Interviewer: The target is a BppU N-terminal domain-containing protein: MDEVQLTKGDSLNFIFEIEETKQDLESCFFTCVKNKGDTNYAFIKSLNNGIKKVKTTGNSVIYSVRVAPEDTKNLDGTEYFAELKIKIDNDVFTPFQIILKFIDSIYKGVV

The starting minibinder is: NNLMPYEEFKKIKEKVKYLKEEGKFDELEKVLEEVKKESTIAYNQLLEVLKGKRISVAEDFDEIEKELQ

Predicted complex (target, then binder):
């Protein structure tokens, strides 16, 4: 499983591209948990809540995912599991699964 | 291990698809190895793309453009 390192309270922005479609997503979630199998999420992103369509190009649709400072600044662990799950045309995919490895921020104030 | 910027990833994705279609597997292998040195995430995404996966992930657009607004 791939690893992404992030300082707690930093932003993380990424995109995903869906090729060979003109259809919008039916749903999608970027979900983070401390332990696999947890039902209490550290944070969750969804359409219009951190995930938005940003571009249609050629025969592709591009969405952005934003993990905001408030999602991570108060987390108490260092290794978390995150995944992107999407539904389009009645099919469900998990195109992205990672370990989020957090580093404590030196600056502790409000930004 | 970082996500690759989208514009860079898009160009490489088109290149590896082309090399596969043309049967230029030696060149394909070299491109994949160079990507792996930069980003294991991008490398793994390209392997799935070459298997026919239509969904891929990359770093967001240029943050400098956002800051200039």
């Amino acid at each position: 499983m791939d690893e992404v390192q992030l300082t707690k309270g930093d932003s993380l922005n990424f995109i995903f591209e869906i090729e060979e479609t003109k259809q919008d997503l039916e749903s999608c979630f970027f979900t983070c948990v401390k332990n696999k199998g947890d039902t209490n999420y550290a944070f969750i992103k969804s359409l219009n809540n951190g995930i938005k369509k940003v571009k249609t190009t050629g025969n592709s649709v591009i969405y952005s995912v934003r993990v905001a400072p408030e999602d991570t600044k108060n987390l108490d662990g260092t290794e978390y599991f995150a995944e992107l799950k999407i539904k389009i045309d009645n099919d469900v995919f998990t195109p992205f699964q990672i370990i989020l490895k957090f580093i404590d921020s030196i600056y502790k104030g409000v930004v | 291990n970082n996500l690759m910027p989208y514009e860079e990833f898009k160009k490489i994705k088109e290149k590896v698809k082309y090399l596969k279609e043309e049967g230029k597997f030696d060149e394909l292998e070299k491109v994949l190895e160079e990507v792996k040195k930069e980003s294991t995430i991008a490398y793994n995404q390209l392997l799935e793309v070459l298997k026919g996966k239509r969904i891929s992930v990359a770093e967001d657009f240029d943050e400098i453009e956002k800051e200039l607004q």

How does it sit?

Designer: Its short strand pairs with the target's backbone from Ile15 to Glu19, laying binder Ile55 and Val57 against hydrophobic side chains. Its first helix offers lysines to target Glu17 and Glu19, and its third meets target Asp2. These structures and all binding changes come from a computational model, not from measurement. The best design so far is the template, which changes only when a variant improves on it.

Interviewer: What's the likely effect of changing binder Asn44 to Val and Arg54 to Glu?

Designer: Likely a large loss in binding, with no reliable pose. Asn44 hydrogen-bonds to target Asp2, which valine's side chain cannot do. Arg54 lies against target Glu19 and Glu20, which may repel glutamate.

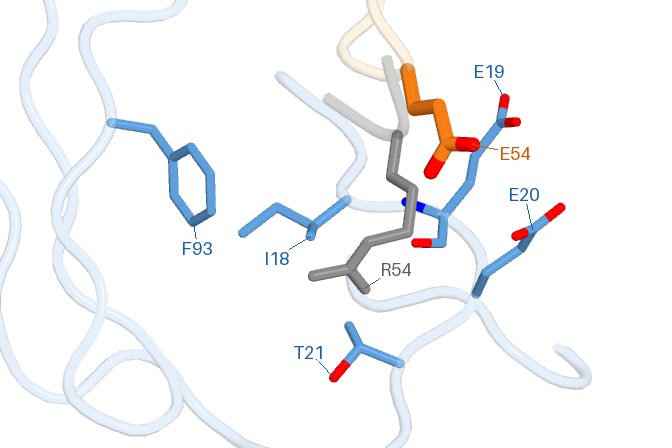
Arg54 to Glu near target Glu19 and Glu20, with the old side chain gray, the new one orange and target residues blue. Here and below, any dashes link polar atoms that lie close in one sampled model; the text goes by what most predictions agree on, which may be fewer bonds.

Interviewer: Does Arg54 to Leu with Glu59 to Pro improve on the template?

Designer: No, predicted binding declines sharply, and the placement becomes uncertain. Leucine cannot make arginine's side-chain hydrogen bonds. Glu59 only grazes the target, but proline could distort the backbone just beyond the binder's strand.

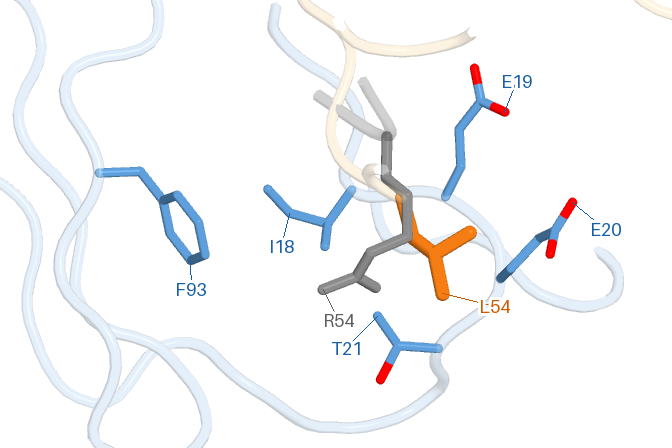
Arg54 to Leu beside target Glu19 and Glu20.

Interviewer: Does Lys17 to His with Asn44 to Met gain or lose affinity?

Designer: It loses much of its predicted affinity. No dependable pose emerges, but the replacements probably sacrifice a salt bridge to target Glu19 and a hydrogen bond to target Asp2.

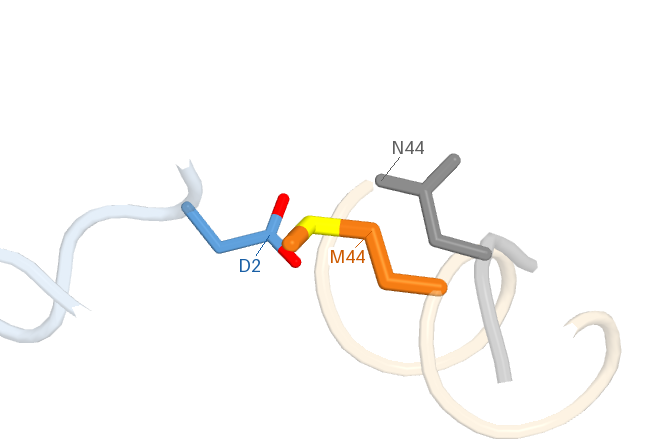
Asn44 to Met near target Asp2, with the variant laid onto the earlier pose.

Interviewer: What should follow from Asn1 to Leu and Lys13 to Arg?

Designer: Likely a loss in binding. Leu1 gains packing on target Val4, Leu12 and Phe14, and Arg13 keeps the salt bridges. However, binder Glu14 now sits near the like-charged target Glu19, and binder Asp60 leaves target Asn13, which may outweigh the gain.

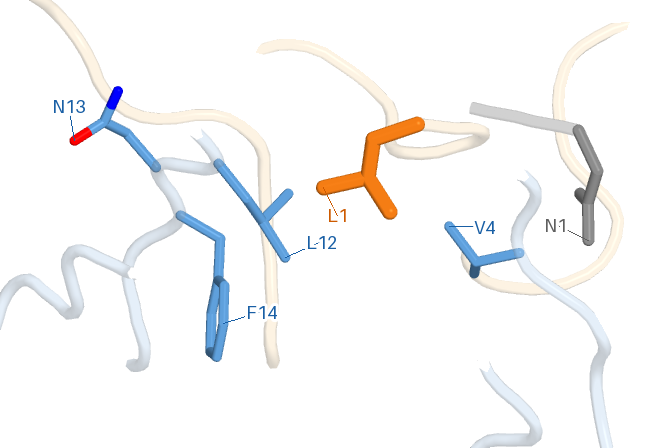
Asn1 to Leu near target Val4, Leu12 and Phe14, with the old binder laid onto the new pose.

Interviewer: Is binding better with Ile55 to Arg and Ala58 to Trp?

Designer: No, it is predicted to be far worse, with no settled pose. Ile55 nestles among target Ile18, Ile86, Phe93 and Pro95, an unlikely home for a charge. Tryptophan may also crowd the spot where Ala58 meets target Ile15.

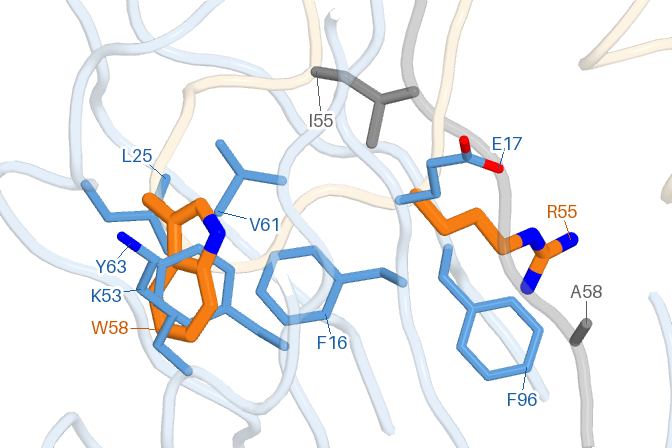
Ala58 to Trp and Ile55 to Arg, laid onto the earlier pose, near target Phe16, Glu17, Tyr63 and Phe96.

Interviewer: Which way does affinity go with Asn44 to Arg and Asp60 to Leu?

Designer: Far down in the model, which cannot place the binder reliably. Arginine might seem to suit target Asp2, but may fit less well than asparagine. Leucine could disturb the loop where Asp60 rests on target Asn13, Phe14 and Ile15.

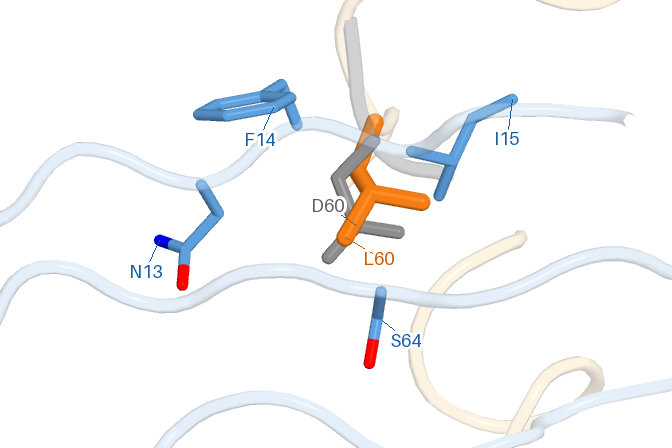
Asp60 to Leu beside target Asn13, Phe14 and Ile15.

Interviewer: What's the likely effect of Val57 to Pro and Ala58 to Gly?

Designer: Likely a large loss, without a trustworthy pose. Val57 covers target Phe14 and Phe96, while Ala58 pairs with target Ile15. Proline lacks a backbone hydrogen-bond donor and glycine is flexible, so both could undermine the strand.

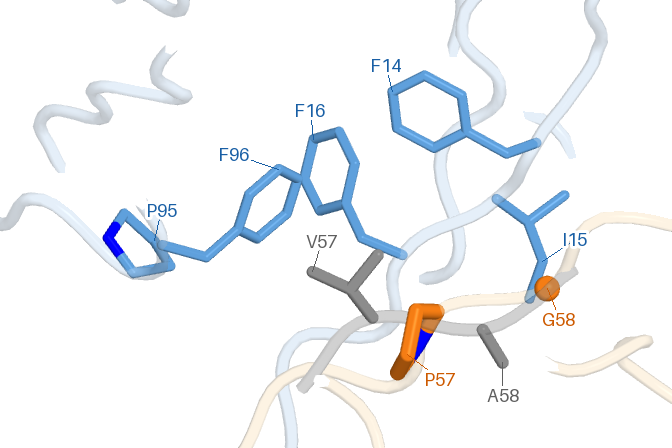
Val57 to Pro and Ala58 to Gly near target Phe14, Ile15 and Phe96.

Interviewer: Does Ile55 to Thr with Asp60 to Glu improve binding?

Designer: No, predicted binding declines. Glu60 keeps aspartate's contacts, but the smaller, polar Thr55 no longer reaches target Ile86 or Phe93, and binder Leu3 loses target Phe96. Reduced hydrophobic packing is a plausible cause.

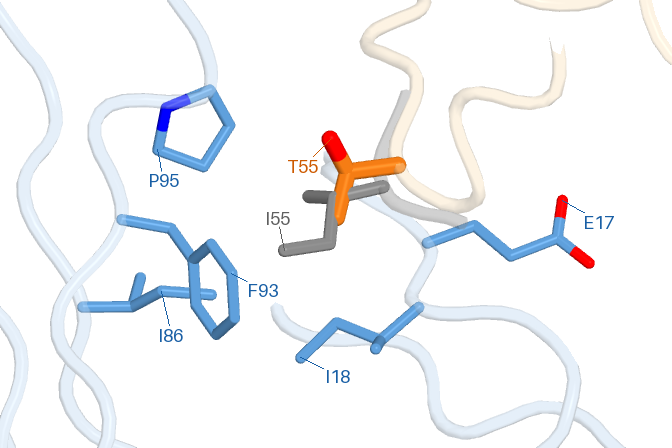
Ile55 to Thr among target Ile18, Ile86, Phe93 and Pro95.

Interviewer: Does Lys17 to Arg with Ile64 to Leu gain or lose affinity?

Designer: It gains predicted affinity and becomes the template. Arg17 keeps the salt bridge to target Glu19, perhaps with better geometry, while position 64 makes no lasting contact. Binder Thr40 gains a hydrogen bond to target Asp2, though binder Lys13 loses its packing against target Glu19.

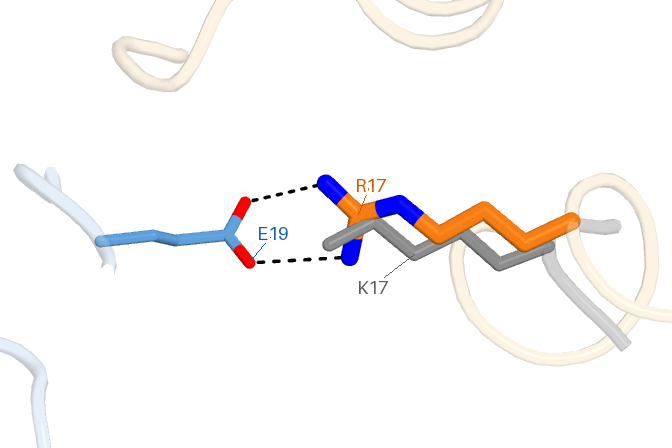
Lys17 to Arg beside target Glu19.

Interviewer: What is expected from Tyr6 to Phe and Arg54 to Gly?

Designer: Likely weaker binding. Phe6 preserves the ring's packing but lacks the hydroxyl that bonds to target Glu17. Gly54 retains backbone pairing but gives up the side-chain contacts with target Glu19 and Glu20.

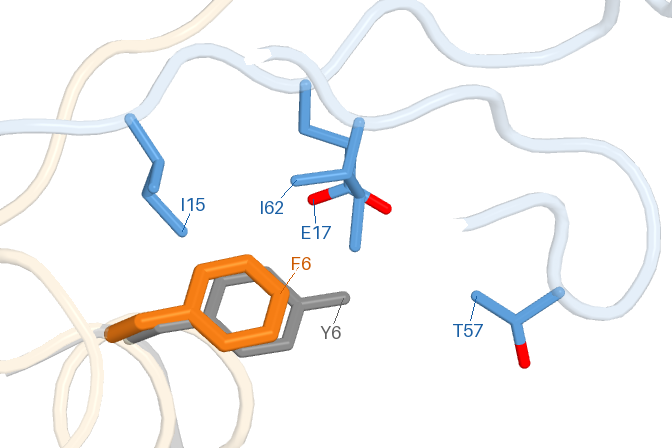
Tyr6 to Phe near target Ile15, Glu17 and Ile62.

Interviewer: Does Glu21 to Lys with Glu48 to Asp improve on the template?

Designer: Yes, computed binding improves, and both are carried forward. Neither position steadily touches the target before or after, so contacts don't explain it. A less negative binder might suit this acidic site.

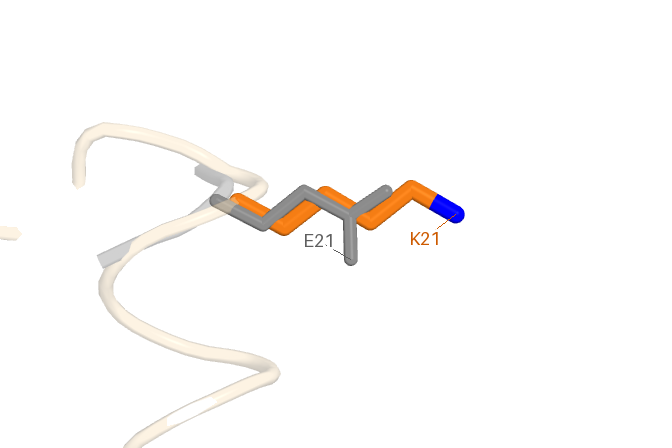
Glu21 to Lys, with no target residue close enough to draw.

Interviewer: Does affinity rise or fall with Leu3 to Ala and Phe61 to Trp?

Designer: It is predicted to fall. Alanine loses leucine's hold on target Phe14 and Phe96, and tryptophan, like the phenylalanine it replaces, finds no steady contact.

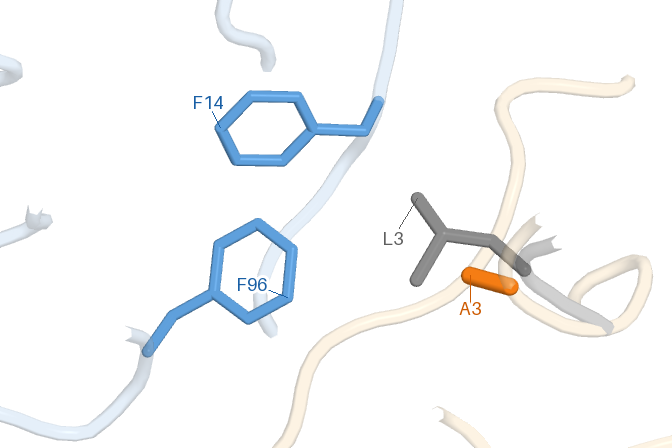
Leu3 to Ala near target Phe14 and Phe96.

Interviewer: What's the likely effect of Leu3 to Lys and Ile55 to Leu?

Designer: Likely a large loss, with the pose unresolved. Lysine would bring charge to target Phe14 and Phe96, and leucine's different branching may fit poorly around target Ile18 and Ile86. Either could be responsible.

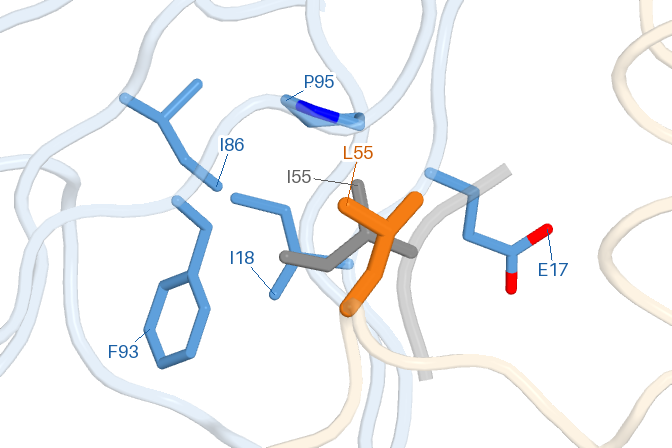
Ile55 to Leu among target Ile18, Ile86, Phe93 and Pro95.

Interviewer: Is binding improved by Leu3 to Tyr and Asn44 to Phe?

Designer: No, modelled binding drops steeply, and no convincing pose remains. Tyrosine may be too bulky beside target Phe14 and Phe96, and phenylalanine cannot reproduce the hydrogen bond to target Asp2.

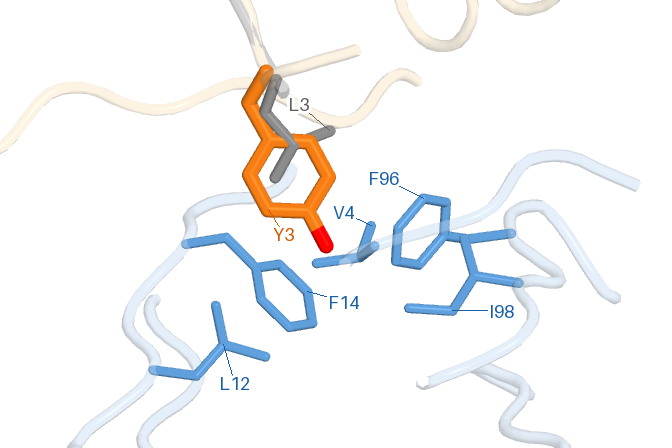
Leu3 to Tyr near target Phe14, Phe96 and Ile98.

Interviewer: Does Ser56 to Thr with Glu59 to Gln gain or lose affinity?

Designer: It gains in the prediction and becomes the template. Thr56 keeps the backbone pairing with target Glu17, Gln59 still only brushes target Ile15, and binder Val57 now also reaches target Phe16. Threonine's preference for strands may help, as may removing a negative charge.

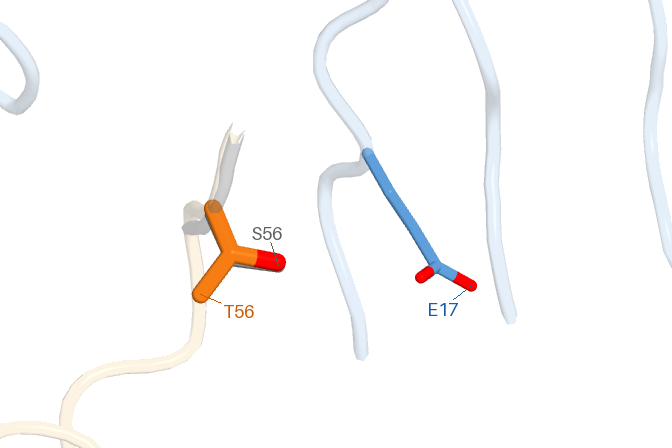
Ser56 to Thr beside target Glu17.

Interviewer: What should Lys13 to Tyr and Val57 to Ala do?

Designer: Likely weaken binding greatly. Tyr13 touches target Glu19 but forfeits lysine's salt bridges, and binder Arg17 loses its bridge too. Ala57 keeps target Phe96 but loses Phe14 and Phe16. New bridges from binder Lys10 apparently cannot compensate.

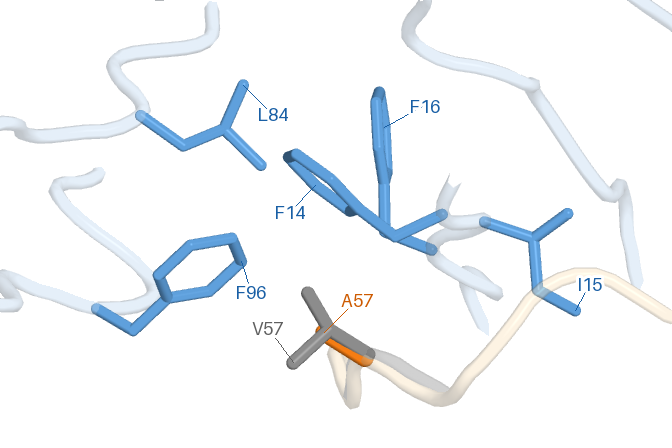
Val57 to Ala near target Phe14, Phe16 and Phe96.

Interviewer: Does Tyr6 to Phe with Ala58 to Val bind better than the template?

Designer: No, predicted binding is far worse. Phe6 loses the hydrogen bond to target Glu17. Val58 keeps alanine's contacts, but binder Asp60 comes away from target Ile15. Crowding is possible, though these small changes hardly explain so large a drop.

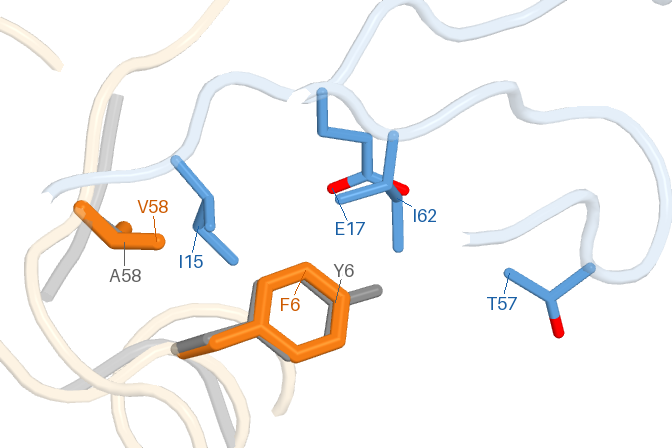
Tyr6 to Phe and Ala58 to Val near target Ile15, Glu17 and Ile62.

Interviewer: Which way does affinity move with Thr40 to Ile and Thr56 to Val?

Designer: Sharply down, as modelled. Position 40 still skims target Asp2 and Val56 still pairs with target Glu17, but binder Val57 loses target Phe16. Both replacements remove hydroxyls near acidic residues, which may prefer polar neighbours.

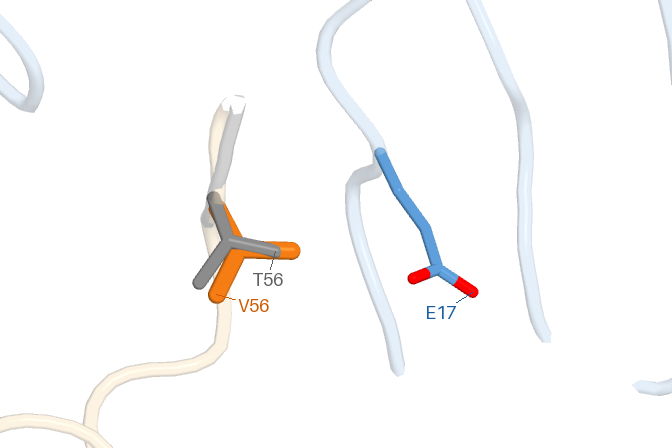
Thr56 to Val beside target Glu17.

Interviewer: What's the likely effect of Tyr6 to Phe with Arg54 to Leu?

Designer: Likely no real change, so the template stays. Both side chains lose hydrogen bonds but keep their packing, with Leu54 against target Glu19 and Glu20, and binder Lys10 gains a bridge to target Glu17. This suggests that Pro59, Gly54 and Val58 drive the earlier losses, although no variant isolates them.

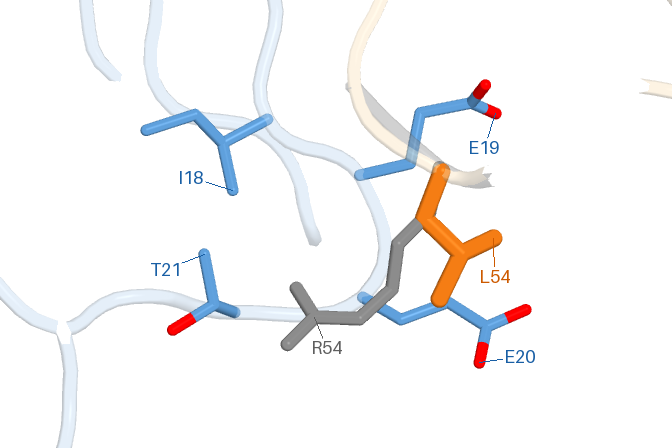
Arg54 to Leu near target Ile18, Glu19, Glu20 and Thr21.

Interviewer: Which design comes out best overall?

Designer: The one carrying Lys17 to Arg, Glu21 to Lys, Glu48 to Asp, Ser56 to Thr, Glu59 to Gln and Ile64 to Leu. It has a confidently modelled interface and is predicted to bind far better than the start.

Its sequence is: NNLMPYEEFKKIKEKVRYLKKEGKFDELEKVLEEVKKESTIAYNQLLDVLKGKRITVAQDFDELEKELQ

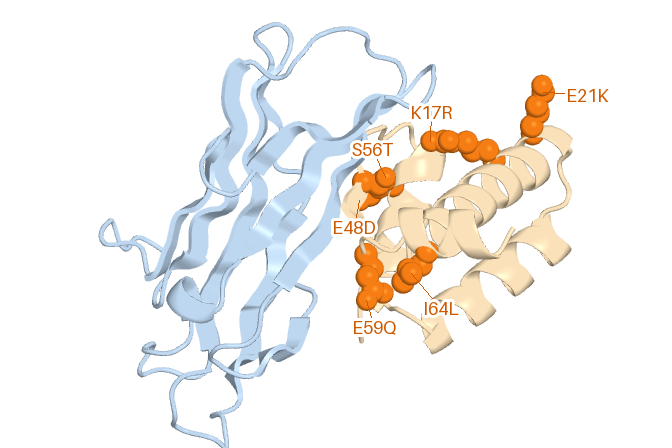
The final complex, with the target pale blue, the binder pale orange and side chains that differ from the start as orange spheres.

Interviewer: So what does this target want from a binder?

Designer: The predictions favor an intact binder strand, with Ile55 and Val57 on the hydrophobic patch, polar threonine at 56 and small alanine at 58. Around it, they favor Leu3 against the target's phenylalanines, an aromatic ring at 6, positive charges at 13 and 17, Asn44 for target Asp2, and enough side chain at 54 to pack.

Because the replacements come in pairs, individual preferences remain inferences. Still, the predicted gains come from conservative changes at the interface and reduced negative charge around it. The model argues against proline or glycine in or beside the strand, shrinking or charging the hydrophobic anchors, adding bulk at 58, and removing the polar partners of the target's acidic residues.